# Mutating a minibinder against a bacterial guanylate kinase

A tyrosine on a strand of the target, flanked by an aspartate and a valine, is the landmark of this site on guanylate kinase from Paenibacillaceae. Nearby lie a hydrophobic helical patch and several acidic side chains. The binder is a 72-residue minibinder. All structures and effects on binding described here are computed, not measured.

Target sequence: MSKLLLVSGVSGSGKTVIMREIMNNEFVSFTTREPRVGEIHGKDYFFITKEEFQDLHDGGKLVEMTEYSDNYYGLTKQEVNTKLSIGDTFFICDFNGMKQIKKMYPESISIFFYCEKEEVEANMRDRGDSEDNIAKRLRTYDEEITNLIHYDYVVTNKRGNIEEAIQDVKDILEV

Starting binder: NELEEELKEKYAEKIVKIFESVVKKAKKVDQKTLERREKNLKKEKKSTDDEFVKLILEIMLKIVMSILKANQ

Folding the sequences together gives this model.
């Protein structure tokens, strides 16, 4: 049986890099946002109208949805089933997204990628973020940390030791 | 004072609801999976220096261990 991993974690925790080292079977979400230069329909997103998105929602076709910057993003049950027929897959989502999908896929595996606050702060400074942006991100960090108790597994990623985090995910998957 | 006591009561109720939800979900998990979670939580608790995260991980670990003991 193919496994669905629901992946959350603080910004800068390395969750995307780690998961892409392990799996290359990723979902294509639907969005009402216009494609950016270089984006390909059916590859980066399924780019649809707001009316089409409303039809998916009203038809009960979405397992998860989010609104951001006046646009909608959603994952359909059909996309989940299609990608699970190919193999193991992962979806990066916030806590609300994890809860939405867990209701429909109770056999899914949720993982919270933890990185210490000081390391997140150091990573943001290394890339030149303003002190205001760092403060805003650390506030989000505190809120996200309170949610980790709801996850099936926790994986710590420390700076310079990404291989251990990769192995921890492989152990969770029994691979 | 009265305000401080009201805030403690509200916070305690929220914690109890979270705990009950987590325990309910963990009781549905098979023995082998619970053992993997126990191993994971023990490792991650050792890995963190953040006292608040340690507390959360300790709570999660105690829940898993309690269910494993009850299943024996």
């Amino acid at each position: 049986m193919s496994k669905l991993l629901l992946v959350s974690g603080v910004s800068g925790s390395g969750k995307t890099v780690i998961m892409r080292e392990i799996m290359n079977n990723e979902f294509v979400s639907f969005t009402t946002r216009e494609p950016r230069v270089g984006e390909i329909h059916g590859k980066d997103y399924f780019f649809i109208t707001k009316e089409e998105f409303q039809d998916l929602h009203d038809g009960g076709k979405l397992v998860e949805m989010t609104e951001y910057s006046d646009n909608y993003y959603g994952l359909t049950k059909q996309e989940v089933n299609t990608k699970l027929s190919i193999g193991d897959t992962f979806f990066i989502c916030d806590f609300n997204g994890m809860k939405q999908i867990k209701k429909m896929y109770p056999e899914s595996i949720s993982i919270f990628f933890y990185c210490e606050k000081e390391e997140v702060e150091a990573n943001m400074r290394d890339r030149g973020d303003s002190e205001d942006n760092i403060a805003k991100r650390l506030r989000t960090y505190d809120e996200e940390i309170t949610n980790l108790i709801h996850y099936d597994y926790v994986v710590t990623n420390k700076r310079g030791n990404i291989e251990e985090a990769i192995q921890d995910v492989k152990d969770i998957l029994e691979v | 004072n009265e305000l401080e006591e009201e805030l403690k009561e509200k916070y305690a109720e929220k914690i109890v609801k979270i705990f009950e939800s987590v325990v309910k979900k963990a009781k549905k998990v098979d023995q082998k999976t619970l053992e993997r979670r126990e191993k994971n939580l023990k490792k991650e608790k050792k890995s963190t220096d953040d006292e608040f995260v340690k507390l959360i991980l300790e709570i999660m670990l105690k829940i898993v261990m309690s269910i494993l003991k009850a299943n024996q």

The binder's helix 2 meets the strand, resting Arg37 and Asn40 against that tyrosine, target Tyr153, and forms salt bridges with the surrounding acids. The loop that follows reaches target Tyr114 and Glu116. Helix 3 covers the patch around target Ile145, Leu148 and Ile149, while helix 1 touches target His150.

Trial 1. The mutations p.Arg37Lys/p.Lys43His alter helix 2, where Arg37 lies against target Tyr153 and pairs with Asp152, and Lys43 forms salt bridges with target Glu164 and Asp168. Predicted binding is reduced. Lys37 hydrogen-bonds to the target backbone at Tyr151 and Asp152, His43 bonds to target Asp168, and binder Ile56 loses its packing. Giving up salt bridges probably costs something, though neither mutation is tested alone.

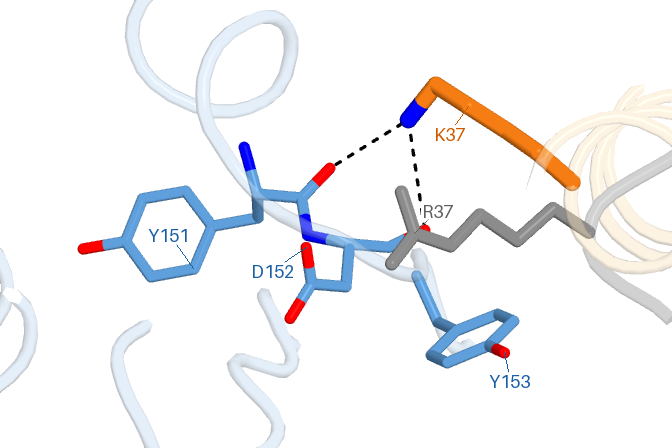
Close-up of p.Arg37Lys, with the old side chain gray, the new one orange, and target Tyr151, Asp152 and Tyr153 blue. These views use one predicted model apiece and draw its polar contacts as dashes; a bond that most other predictions lack is treated as absent in the text.

Trial 2. In p.Asp50Trp/p.Phe52Leu, the residues replaced are a loop aspartate that grazes target Tyr114 and a helix 3 phenylalanine that covers target Ile145 and Thr146. The pair is predicted to be highly damaging. No reliable bound arrangement emerges, so contacts cannot say whether added bulk in the loop or the missing phenyl ring is responsible.

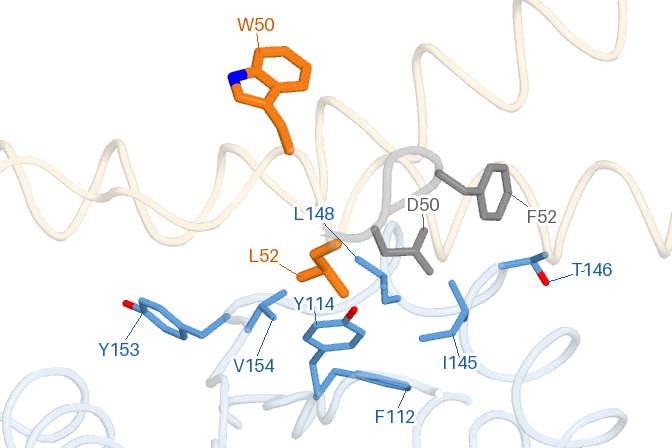
The p.Asp50Trp/p.Phe52Leu variant laid onto the earlier pose, near target Tyr114, Ile145 and Thr146.

Trial 3. The single mutation p.Asp50Asn changes the same loop aspartate at the edge of target Tyr114. It is predicted to be beneficial and gives the best design so far. Asn50 only brushes target Tyr114 and Glu116, while binder Thr48 loses its hydrogen bond to Tyr114 and binder Val53 and Ile56 leave target Ile145. These contacts do not explain the gain, but removing a negative charge near Glu116 may.

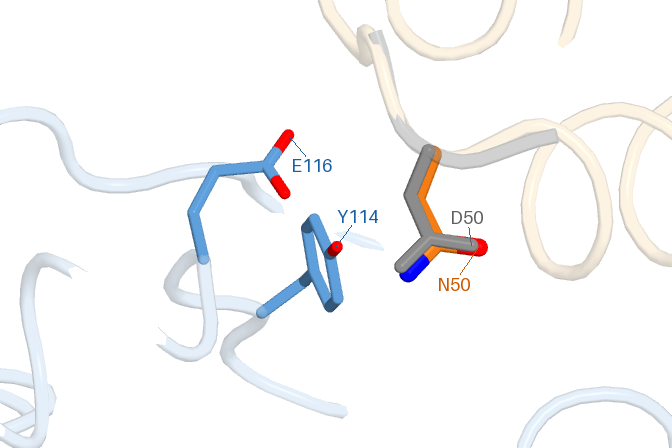
Close-up of p.Asp50Asn with target Tyr114 and Glu116.

Trial 4. Leu41 in helix 2 has no lasting contact with the target, and p.Leu41Tyr replaces it. Predicted binding is improved, and the mutation is carried forward. Tyr41 leans on target Asp152 and hydrogen-bonds to its backbone, although binder Lys43 loses some packing. A long ring tipped with a hydroxyl seems to reach a partner that leucine cannot.

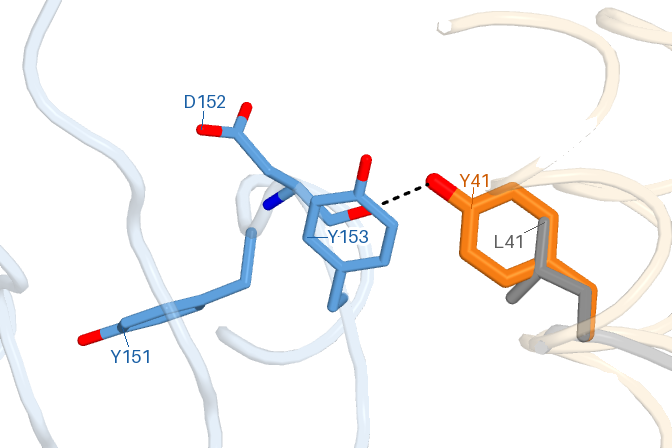
Close-up of p.Leu41Tyr with target Tyr151, Asp152 and Tyr153.

Trial 5. The pair p.Ile18Phe/p.Arg36Lys changes Ile18 of helix 1, which touches target His150, and Arg36 of helix 2, which forms a salt bridge with target Glu174. The combination is predicted to be deleterious. Phe18 touches target Ile149 as well as His150, and Lys36 keeps the salt bridge while adding packing and a backbone hydrogen bond at target Ile172. Nothing in these contacts explains the decline.

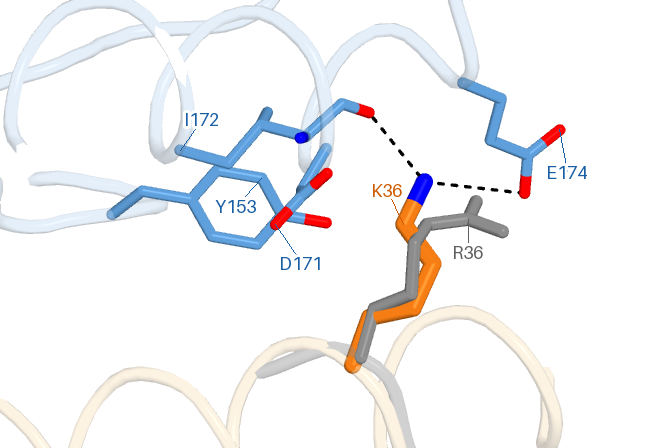
Close-up of p.Arg36Lys with target Tyr153, Ile172 and Glu174.

Trial 6. Where helix 2 meets the loop, p.Ser47Gln/p.Thr48Tyr replaces Ser47, whose backbone bonds to target Lys158, and Thr48, now hydrogen-bonded to target Glu116. Predicted binding is sharply reduced. The binder cannot be placed with confidence. Two larger side chains may crowd this corner, but their effects cannot be separated.

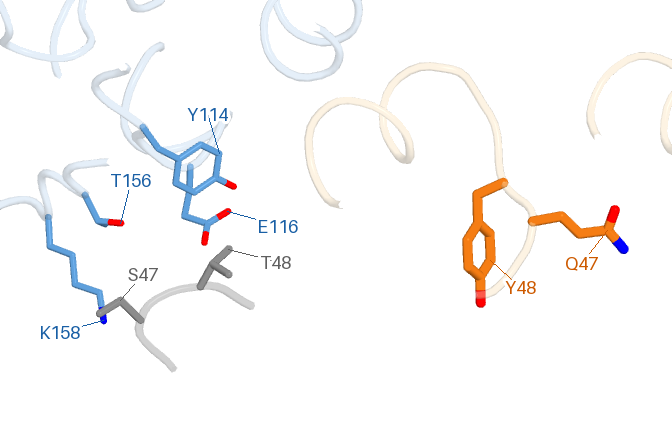
The p.Ser47Gln/p.Thr48Tyr variant laid onto the earlier pose, near target Tyr114, Glu116, Thr156 and Lys158.

Trial 7. With p.Tyr41Ile, a branched aliphatic residue replaces the tyrosine that bonds to the backbone of target Asp152. This is predicted to be strongly deleterious. Ile41 makes no persistent contact, presumably because, like leucine, it lacks both the reach and the hydroxyl.

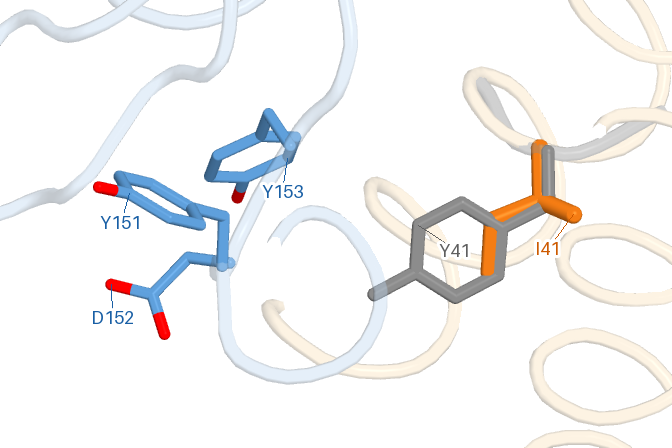
Close-up of p.Tyr41Ile with target Tyr151, Asp152 and Tyr153.

Trial 8. The mutation p.Asp49Thr changes a loop residue that bonds through its backbone to target Glu116 while holding a like charge close to it. Predicted binding is essentially unchanged, and Asp49 stays. Thr49 keeps the backbone bond and adds a side-chain bond to Glu116, and binder Val53 regains target Ile145. The backbone may matter more here than the side chain.

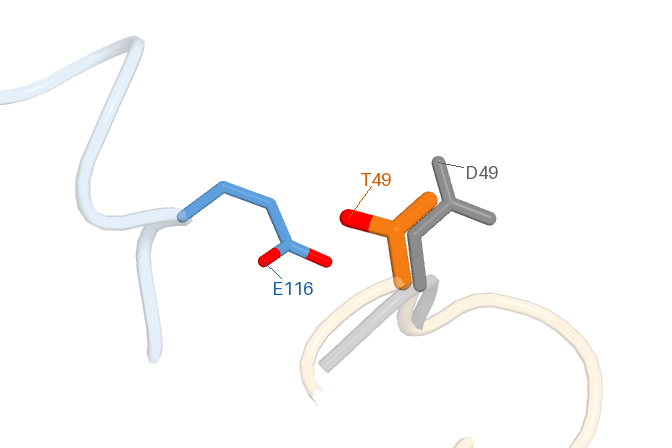
Close-up of p.Asp49Thr with target Glu116.

Trial 9. In helix 3, p.Leu57Ile reshapes a side chain that sits against target Val154. The mutation is predicted to be neutral and is not kept. Ile57 only skims target Leu148, while binder Arg36 and Lys43 gain packing against target Ile172 and Asp168, respectively. The losses and gains may cancel.

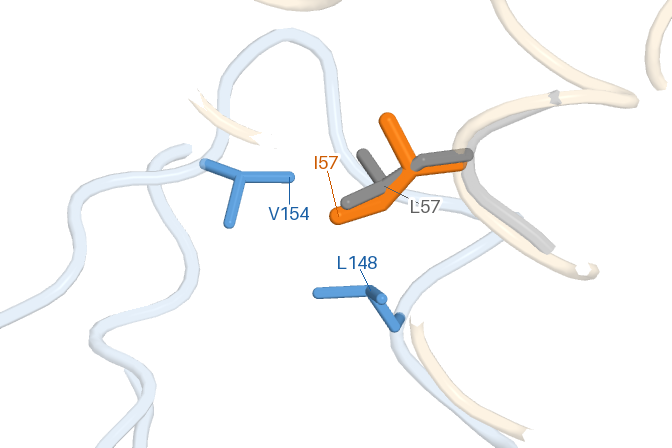
Close-up of p.Leu57Ile with target Leu148 and Val154.

Trial 10. The mutations are p.Glu44Gln/p.Thr48Val. Glu44 of helix 2 lies across target Val154 and Val155 and bonds to Thr156, with its charge close to target Asp168, while loop residue Thr48 bonds to target Glu116. Together they are predicted to be advantageous, and both enter the best design so far. Gln44 keeps the strand contacts and now hydrogen-bonds to Asp168, Val48 settles against target Tyr114, and binder Arg36 and Lys43 gain packing. The amide plausibly turns repulsion into attraction, and valine suits an aromatic neighbour, but either could account for the gain.

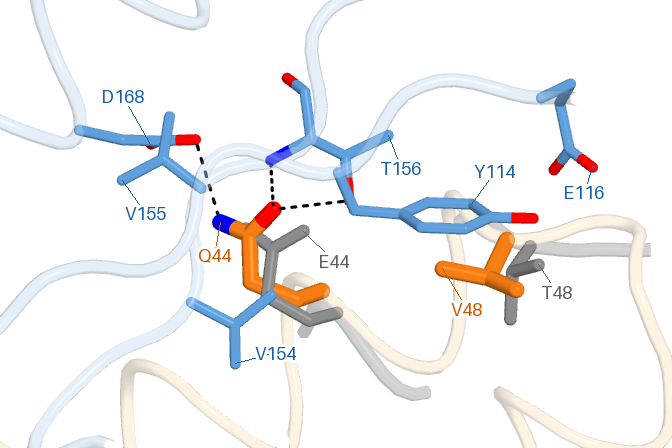
Close-up of p.Glu44Gln/p.Thr48Val with target Tyr114, Glu116, Val154, Thr156 and Asp168.

Trial 11. In p.Arg36Ala/p.Tyr41Lys, the arginine replaced touches target Tyr153 and Ile172 and pairs with Glu174, and the tyrosine holds target Asp152. Predicted binding is greatly reduced. The model finds no dependable complex, perhaps because helix 2 gives up both attachments at once.

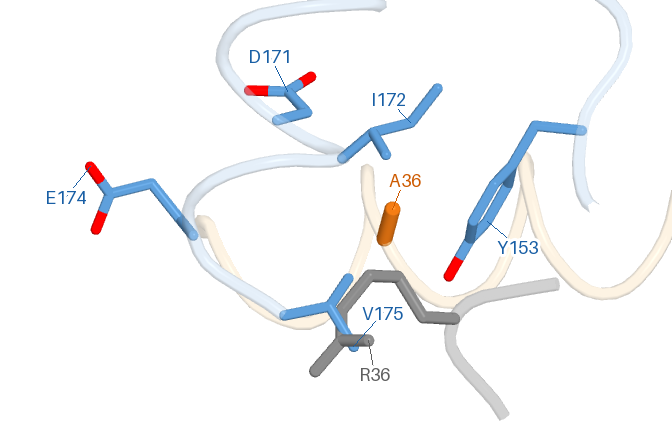
Close-up of p.Arg36Ala with target Tyr153, Ile172 and Glu174.

Trial 12. Here p.Arg36Lys alone replaces the arginine spanning target Tyr153, Ile172 and Glu174. It is predicted to be tolerated, with no clear gain, so Arg36 remains. Lys36 loses Tyr153 but keeps the other contacts, including the salt bridge, and bonds to the Ile172 backbone. Either positive side chain appears adequate. This points to Phe18 as the liability in trial 5, although the surrounding design has since changed.

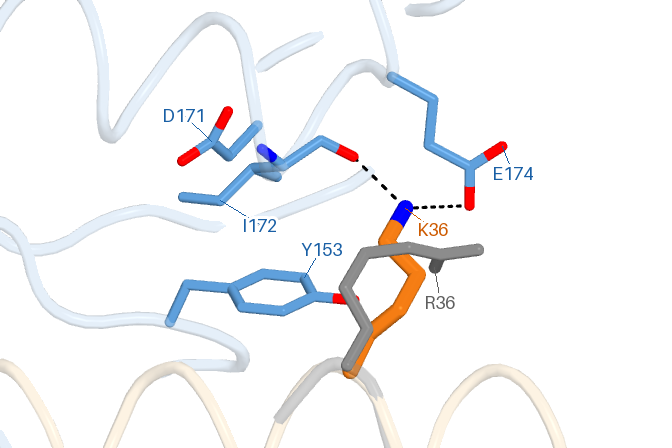
Close-up of p.Arg36Lys with target Tyr153, Asp171, Ile172 and Glu174.

Trial 13. The mutation p.Tyr41Ala puts a methyl side chain in place of the tyrosine resting on target Asp152. It is predicted to be severely damaging, and the binder's position becomes uncertain. Together with trials 4 and 7, this suggests that the tyrosine's packing and hydrogen bond anchor helix 2. Their loss alone could explain trial 11.

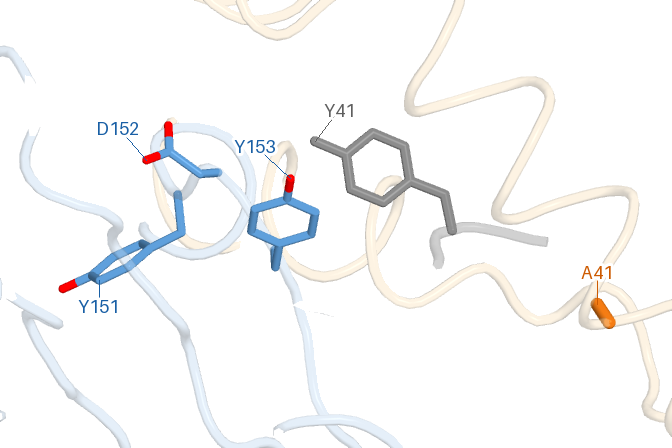
The p.Tyr41Ala variant laid onto the earlier pose, near target Tyr151, Asp152 and Tyr153.

Trial 14. In the loop, p.Asp49Ser replaces an aspartate that still bonds through its backbone to target Glu116, and now also rests against it and forms a salt bridge with target Lys158. Predicted binding is about the same, so Asp49 is retained. Ser49 keeps the backbone bond and adds a side-chain bond to Glu116. That bond and the relief of repulsion may offset the lost salt bridge.

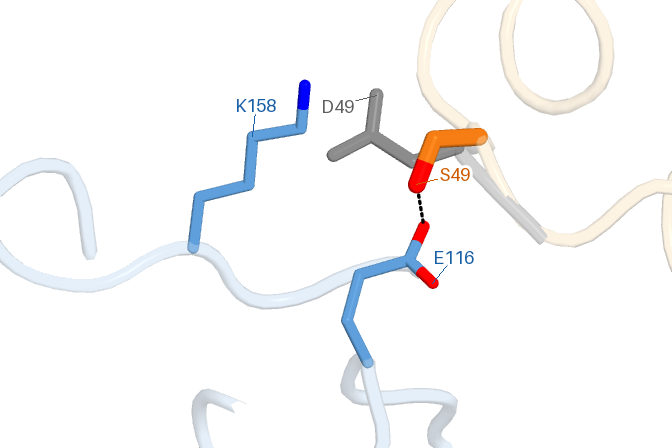
Close-up of p.Asp49Ser with target Glu116 and Lys158.

Trial 15. The pair p.Arg36Tyr/p.Val48Asn exchanges the arginine paired with target Glu174 and the valine lying against target Tyr114. The result is predicted to be highly deleterious. No trustworthy placement is found. The lost positive charge, the lost hydrophobic contact or both may be the cause.

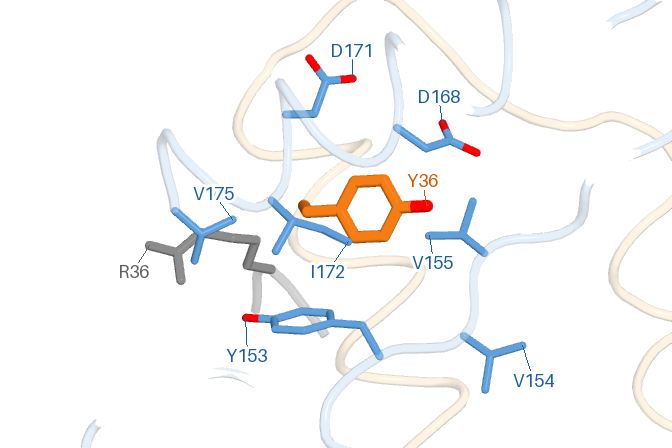
Close-up of p.Arg36Tyr with target Tyr153, Asp168, Asp171 and Ile172.

The best design overall is the one from trial 10, carrying p.Leu41Tyr/p.Glu44Gln/p.Thr48Val/p.Asp50Asn. Its predicted binding is greatly improved over the start, and its interface is modelled with confidence.

Final binder: NELEEELKEKYAEKIVKIFESVVKKAKKVDQKTLERREKNYKKQKKSVDNEFVKLILEIMLKIVMSILKANQ

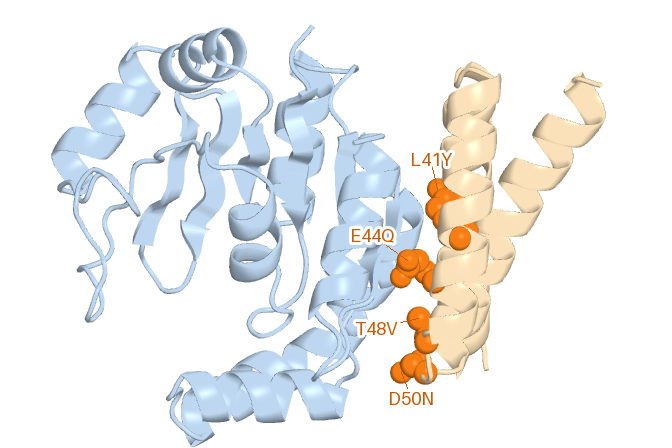
The whole final complex, with the target pale blue, the binder pale orange and the side chains that differ from the start as orange spheres.

Against this target, the predictions favor a helix that hydrogen-bonds along the Asp152 to Thr156 stretch and offers positive charges to the surrounding acids. The clearest preference is for tyrosine at binder position 41, where leucine, isoleucine and alanine all fare worse. Position 36 accepts arginine or lysine. Arg37, Lys43, a neutral amide at 44 and a small hydrophobic residue at 48 are also favored, though only on the evidence of paired mutations. In the loop, position 50 prefers asparagine to aspartate, while 49 accepts aspartate, threonine or serine. Binder Phe52, Val53, Ile56 and Met60 cover the hydrophobic patch, and either leucine or isoleucine serves at 57. The predictions argue against replacing Tyr41 and, less certainly, against giving up the salt bridges of helix 2 or placing bulky aromatics at 18, 48 or 50.